Student: What is the target, and where does the binder sit?

Tutor: It is TusB, a subunit of a bacterial sulfurtransferase complex. The binder, a nanobody, is modeled against a helix and a strand near its C-terminus. Both the structures and the effects on binding are computed, with no experimental test behind them.

Student: Here are the sequences, each numbered sequentially rather than by an antibody scheme.

Target: MKVLHIIKKTNDTYAWEAALRQREKKDGQVLVLLLHDAVLASGPVDADGVFACRDDVAARGVKTKAQLVGYEEIVKMLLEADSVVCW

Starting nanobody: QVQLQESGGGLVQAGGSLRLSCAASGRTSNLLLMGWFRQAPGKEREFVATILIQLGMIYYTDSVKGRFTISRDNAKNTVYLQMNSLKPDDTAVYYCAARLARRSYGEPPELGGYWGQGTQVTVSS

Computed backbone of the complex, before any changes:
């Protein structure tokens, strides 16, 4: 079971805790996608399965250790996930 | 539960235009994605265009860029696909699709996609 968590706000500790807790259960694959201001990075952005929108990162002029993804990859992630949680 | 109703398909000559509509009804408060897919005879269903509603993004497959436009009427939960400069290769059944998102981690929701019944678009040479 593949679950995609979308985080849109900087410093959304509740969203990060929820995603990490779900990953610890190892009931499937848990992915995190950072959009908008969430790309300004607070949390474990260098963990496996953490991605950031390339355009949002570029627009804000920041550096991130999260894996960068463009629109095509984002649409694939949304279509391939079994469930999507949007924070 | 979400229900999707497509309309606007039909027969058109190459170079012509059609506008498809898809109205979403039911529990639509958490719509994340609405979009269009198509399936030509003997081929797999392929992505055409999407609006990622809560994310503010629009994406098209390469073969329709510049010819097709997706748009949304927020008040009616309806998306449209304006198809211009149609080619015979655009002939397919066009399906509307929707995906919901959840912020809750209570009981598991039905998080799969919802599909319409499809509308035939036929482009003659």

Each edit changes the nanobody and is compared with the best design so far, the reference. What does L55F do in CDR2?

Tutor: Predicted binding is about the same, so the reference stays. Leucine touches target Leu35, while phenylalanine also reaches Ile6, Lys8 and His36. The wider contact brings no evident benefit.

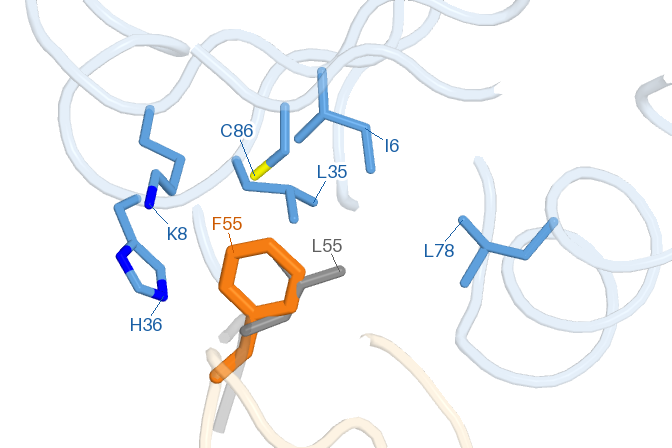
L55F near target Ile6, Lys8, Leu35 and His36, with the old side chain gray, the new one orange and target residues blue. Dashes in these pictures mark polar contacts in a single prediction; the text follows the consensus of the predictions, so the two can differ.

Student: What about R99Q+R102Q in CDR3?

Tutor: This design is predicted to improve binding and becomes the reference. Gln99 keeps arginine's hydrogen bonds to the backbone of target Leu78 and Ala81. Gln102 retains backbone pairing with target Val84, loses it with Cys86, and adds a hydrogen bond to Ser83 and packing against Val85. Shorter, neutral side chains may suit this strand, though neither edit can be credited alone.

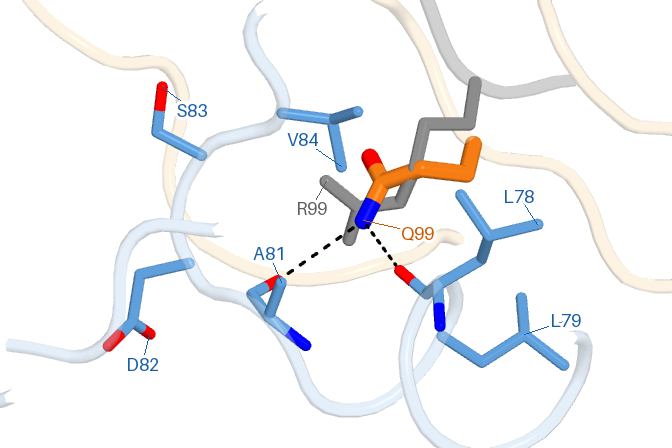
R99Q beside target Leu78, Ala81 and Val84.

Student: And L55S+Y105V?

Tutor: The calculation strongly disfavors it. In the reference, Leu55 touches target Lys8, and CDR3's Tyr105 lies against target His5, Ala18 and Trp87. Smaller side chains may sacrifice that packing, but the design cannot be placed reliably, so its contacts are unknown.

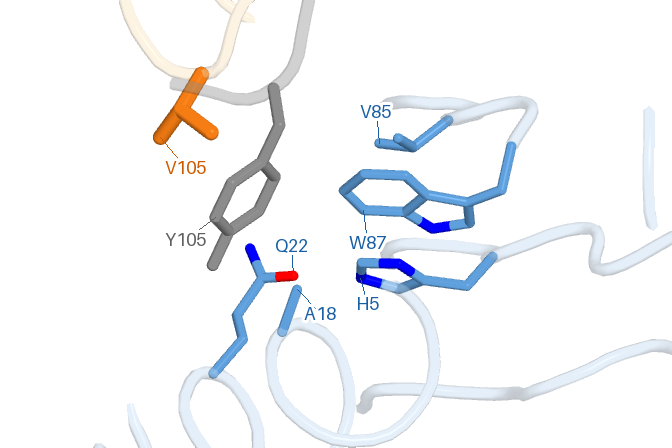
Y105V near target His5, Ala18 and Trp87.

Student: How does Q99R+E110P fare?

Tutor: It is predicted to impair binding. Arg99 adds a hydrogen bond to the backbone of target Asp82, while CDR3 position 110 only grazes the target with either residue. Binder Tyr105 loses its hydrogen bond to the backbone of target Ala18, a possible cost that cannot be assigned to either edit.

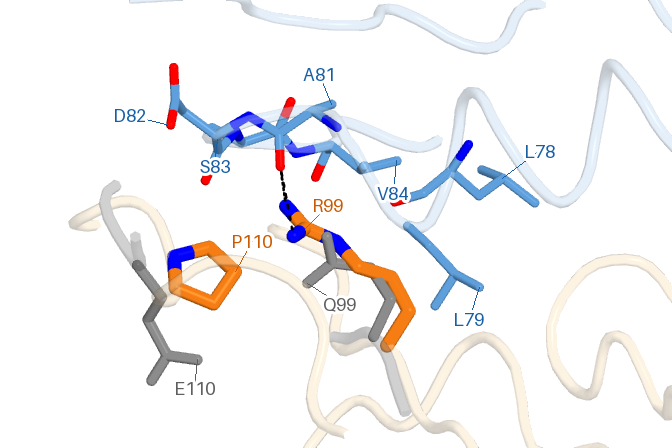
Q99R+E110P beside target Leu78, Asp82 and Ser83.

Student: What happens with Q102F+Y105I?

Tutor: The calculation is essentially indifferent, and the reference stands. Phe102 gives up target Ser83 and Val85 but regains backbone pairing with Cys86. Ile105 loses tyrosine's hydrogen bond, keeps its packing partners and adds target Gln22. Gains and losses may cancel.

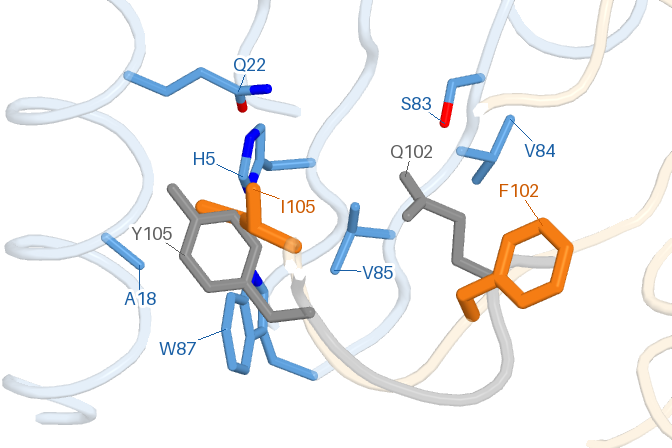
Q102F+Y105I near target Ala18, Gln22, Ser83 and Val84.

Student: And M57D, in CDR2?

Tutor: It is favored by the calculation and carried forward. Methionine rests on target Tyr71, whereas aspartate packs against and hydrogen-bonds to target His36. That polar partnership apparently outweighs the nearby negative charge of target Asp56.

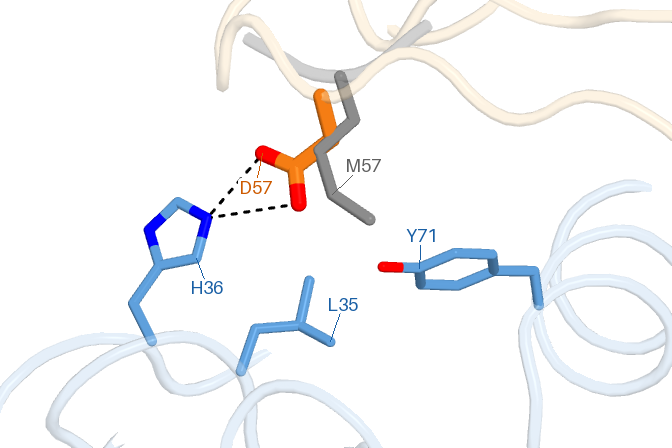
M57D beside target Leu35, His36 and Tyr71.

Student: What does E110H+G113W do in CDR3?

Tutor: It is predicted to impair binding severely. Glu110 only brushes target Asp82, as Gly113 does target Leu79. Tryptophan might crowd the loop, but no dependable arrangement of the complex emerges to support that explanation.

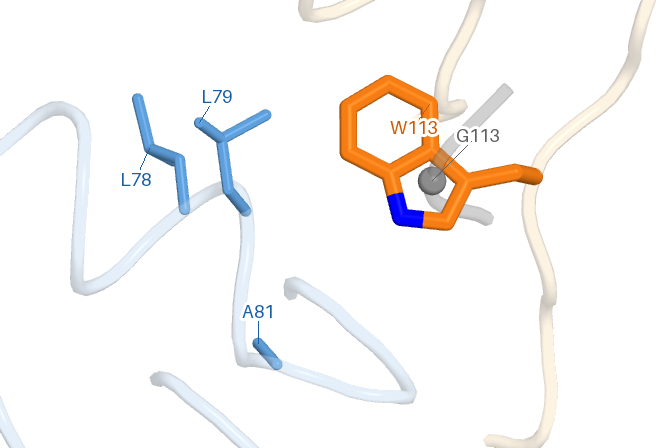
G113W near target Leu78, Leu79 and Ala81.

Student: How about L55E?

Tutor: This design is strongly disfavored by the calculation. Glutamate turns leucine's contact with target Lys8 into a salt bridge, yet binder Asp57 loses its hydrogen bond to target His36, and binder Leu52 leaves target Leu78. Another negative charge near Asp57, on a partly hydrophobic patch, may cost more than the bridge returns.

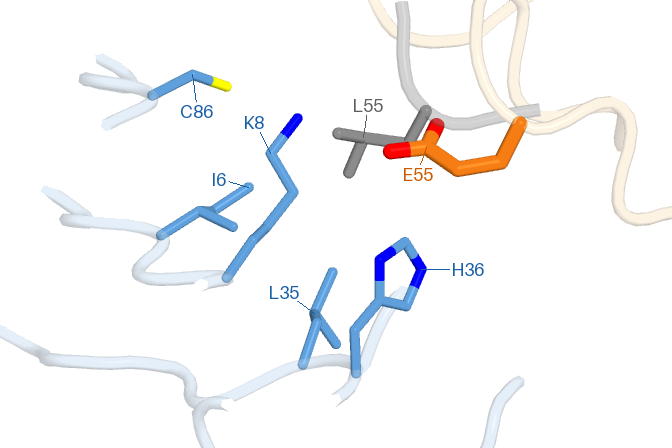
L55E beside target Lys8, Leu35 and His36.

Student: And G112K, in CDR3?

Tutor: The calculation disfavors it, so glycine stays. Gly112 pairs its backbone with that of target Asp82, while lysine merely skims target Glu80, Ala81 and Asp82. Binder Gln102 also loses target Ser83 and Val85, suggesting that the loop shifts.

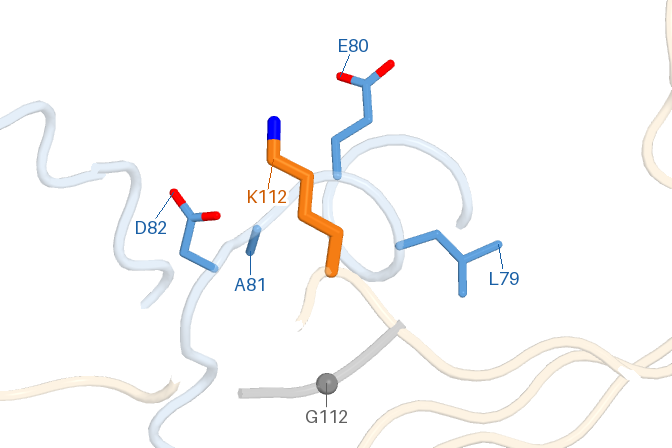
G112K near target Glu80, Ala81 and Asp82, with the old binder laid onto the new pose.

Student: What about L55I?

Tutor: Binding is predicted to improve, making this the reference. Where leucine touches target Lys8, isoleucine also meets Ile6, Leu35 and Cys86, and binder Tyr59 gains target Ile74. Phenylalanine also spreads its contacts in an earlier reference without benefit, so the compact, branched shape may matter alongside hydrophobicity.

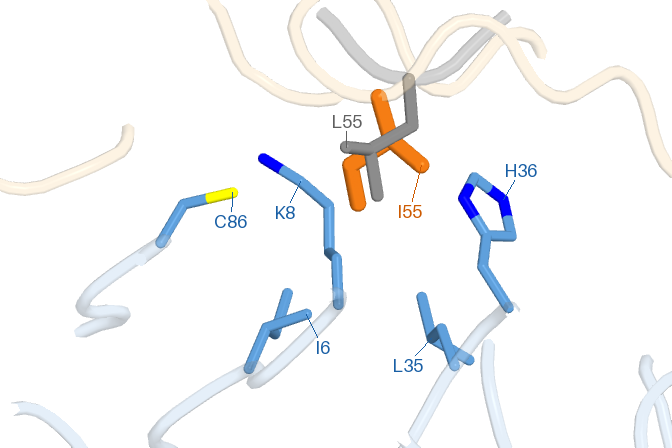
L55I among target Ile6, Lys8, Leu35 and Cys86.

Student: How does A101I+Q102F do in CDR3?

Tutor: It is disfavored by the calculation. Ile101 packs against target Cys86, which alanine hardly reaches, but position 102 loses backbone pairing with target Val84 and contact with Val85. Phe102 keeps that pairing in the earlier design with Ala101, so neighboring bulky residues may disturb the fit along the strand.

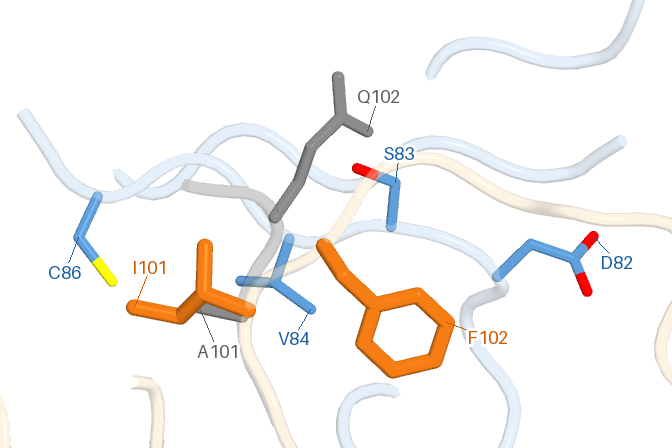
A101I+Q102F beside target Ser83, Val84 and Cys86, with the old binder laid onto the new pose.

Student: And Y59S, in CDR2?

Tutor: The edit is predicted to impair binding greatly. Tyrosine spans target Tyr71 and Ile74, while serine keeps only Tyr71, and binder Leu33 loses target Leu79. A new hydrogen bond from binder Thr61 to target Glu72 seems a poor substitute for the ring's packing on the helix.

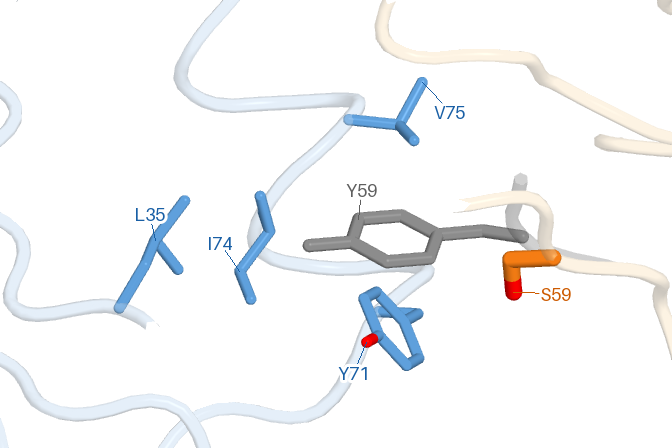
Y59S near target Tyr71, Ile74 and Val75.

Student: What does L33Y do in CDR1?

Tutor: The calculation disfavors it heavily. Leucine sits against target Leu78 and Leu79, a good hydrophobic match. Tyrosine may be too large or polar there, although the modeled placement is too uncertain to tell.

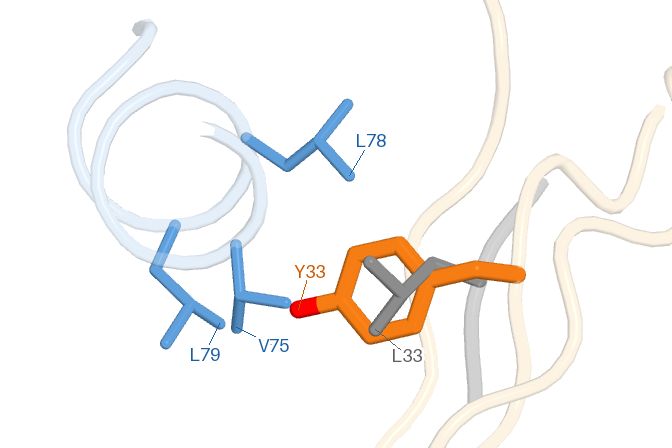
L33Y beside target Val75, Leu78 and Leu79.

Student: What about L111G+G112K?

Tutor: The pair is predicted to improve binding and is kept. Leu111 leans on target Asp82, whereas Gly111 takes over the backbone pairing previously made by Gly112. Lys112 forms a salt bridge with target Asp82 and a hydrogen bond to the backbone of Glu80. Binder Gly113 gains backbone pairing with target Leu79, though binder Tyr105 loses packing. Since G112K alone is disfavored in an earlier reference, the adjacent glycine probably lets the loop position the lysine.

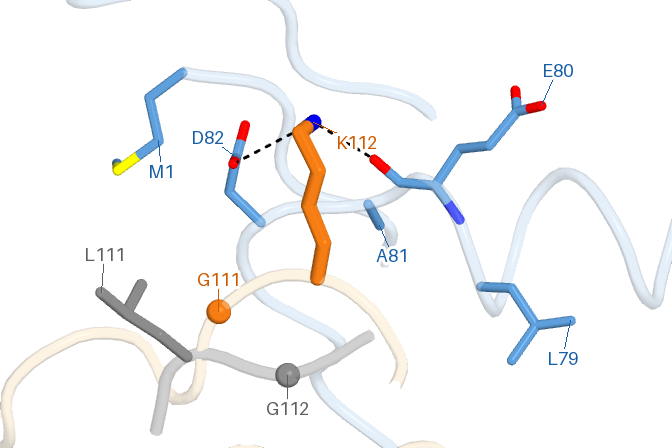
L111G+G112K near target Leu79, Glu80 and Asp82.

Student: And G111F?

Tutor: That design is sharply disfavored by the calculation. Phenylalanine makes only glancing contact and loses the backbone pairing with target Asp82, while binder Lys112 loses its hydrogen bond to target Glu80. This supports the idea that the loop needs glycine's flexibility beside the lysine.

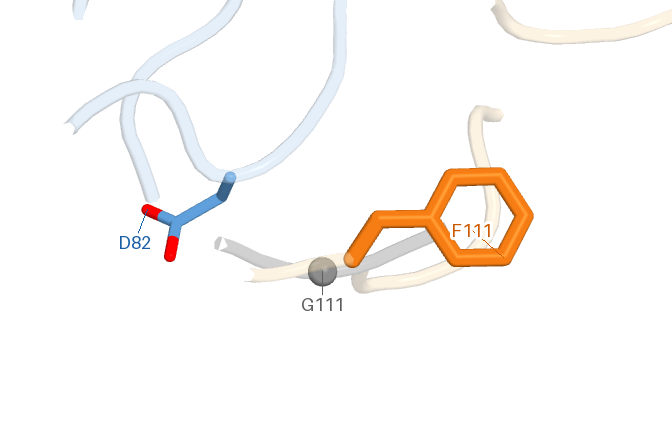
G111F beside target Asp82.

Student: How does L32P+Y59D fare?

Tutor: It is predicted to impair binding by a wide margin. In the reference, CDR1's Leu32 covers target Val84 and Cys86, and binder Tyr59 covers target Tyr71 and Ile74. Proline restricts the backbone and aspartate replaces a ring with a charge. Either could hurt, but there is no trustworthy model of the new contacts.

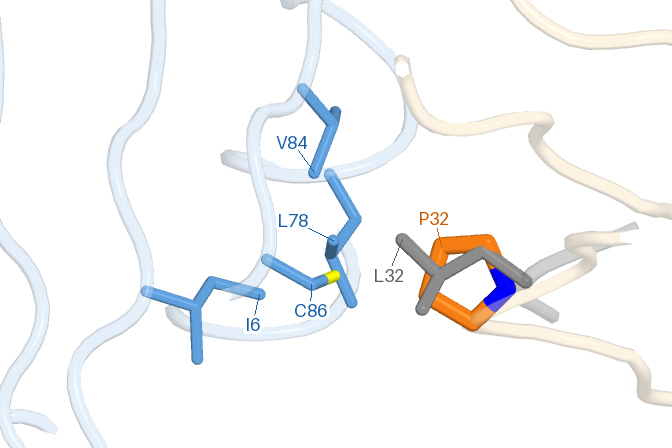
L32P near target Ile6, Leu78, Val84 and Cys86.

Student: Which design is best overall?

Tutor: The one carrying L55I+M57D+R99Q+R102Q+L111G+G112K. It is predicted to bind far better than the start, with a confidently modeled interface.

Final nanobody: QVQLQESGGGLVQAGGSLRLSCAASGRTSNLLLMGWFRQAPGKEREFVATILIQIGDIYYTDSVKGRFTISRDNAKNTVYLQMNSLKPDDTAVYYCAAQLAQRSYGEPPEGKGYWGQGTQVTVSS

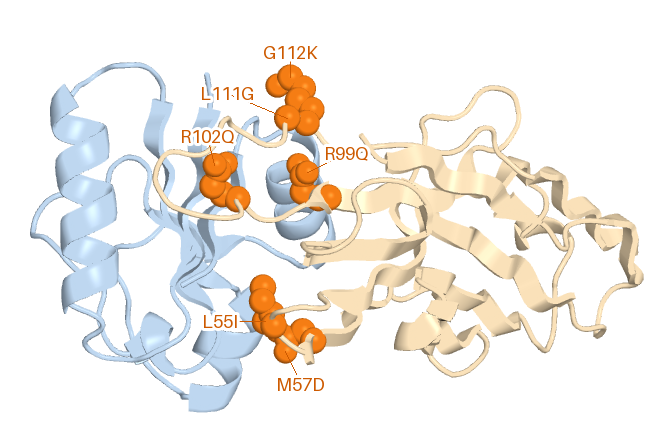
The final complex, with the target pale blue, the binder pale orange and side chains that differ from the start as orange spheres.

Student: So what does this target want from a binder?

Tutor: The predictions favor hydrophobic cover for the target helix from Tyr71 to Leu79, supplied by binder Leu33, Phe37, Phe47, Leu52 and Tyr59. Nearby, they favor branched, nonpolar Ile55 against target Ile6, Leu35 and Cys86, and Asp57 as a hydrogen-bond partner for target His36.

In CDR3, they favor hydrogen bonds to the target backbone between Leu78 and Val84, with glutamines at 99 and 102, and a flexible Gly111 accompanying Lys112 at target Asp82. They argue against a negative charge at binder position 55, shrinking Tyr59, putting an aromatic ring at 33 or 111, and adding Lys112 without the neighboring glycine.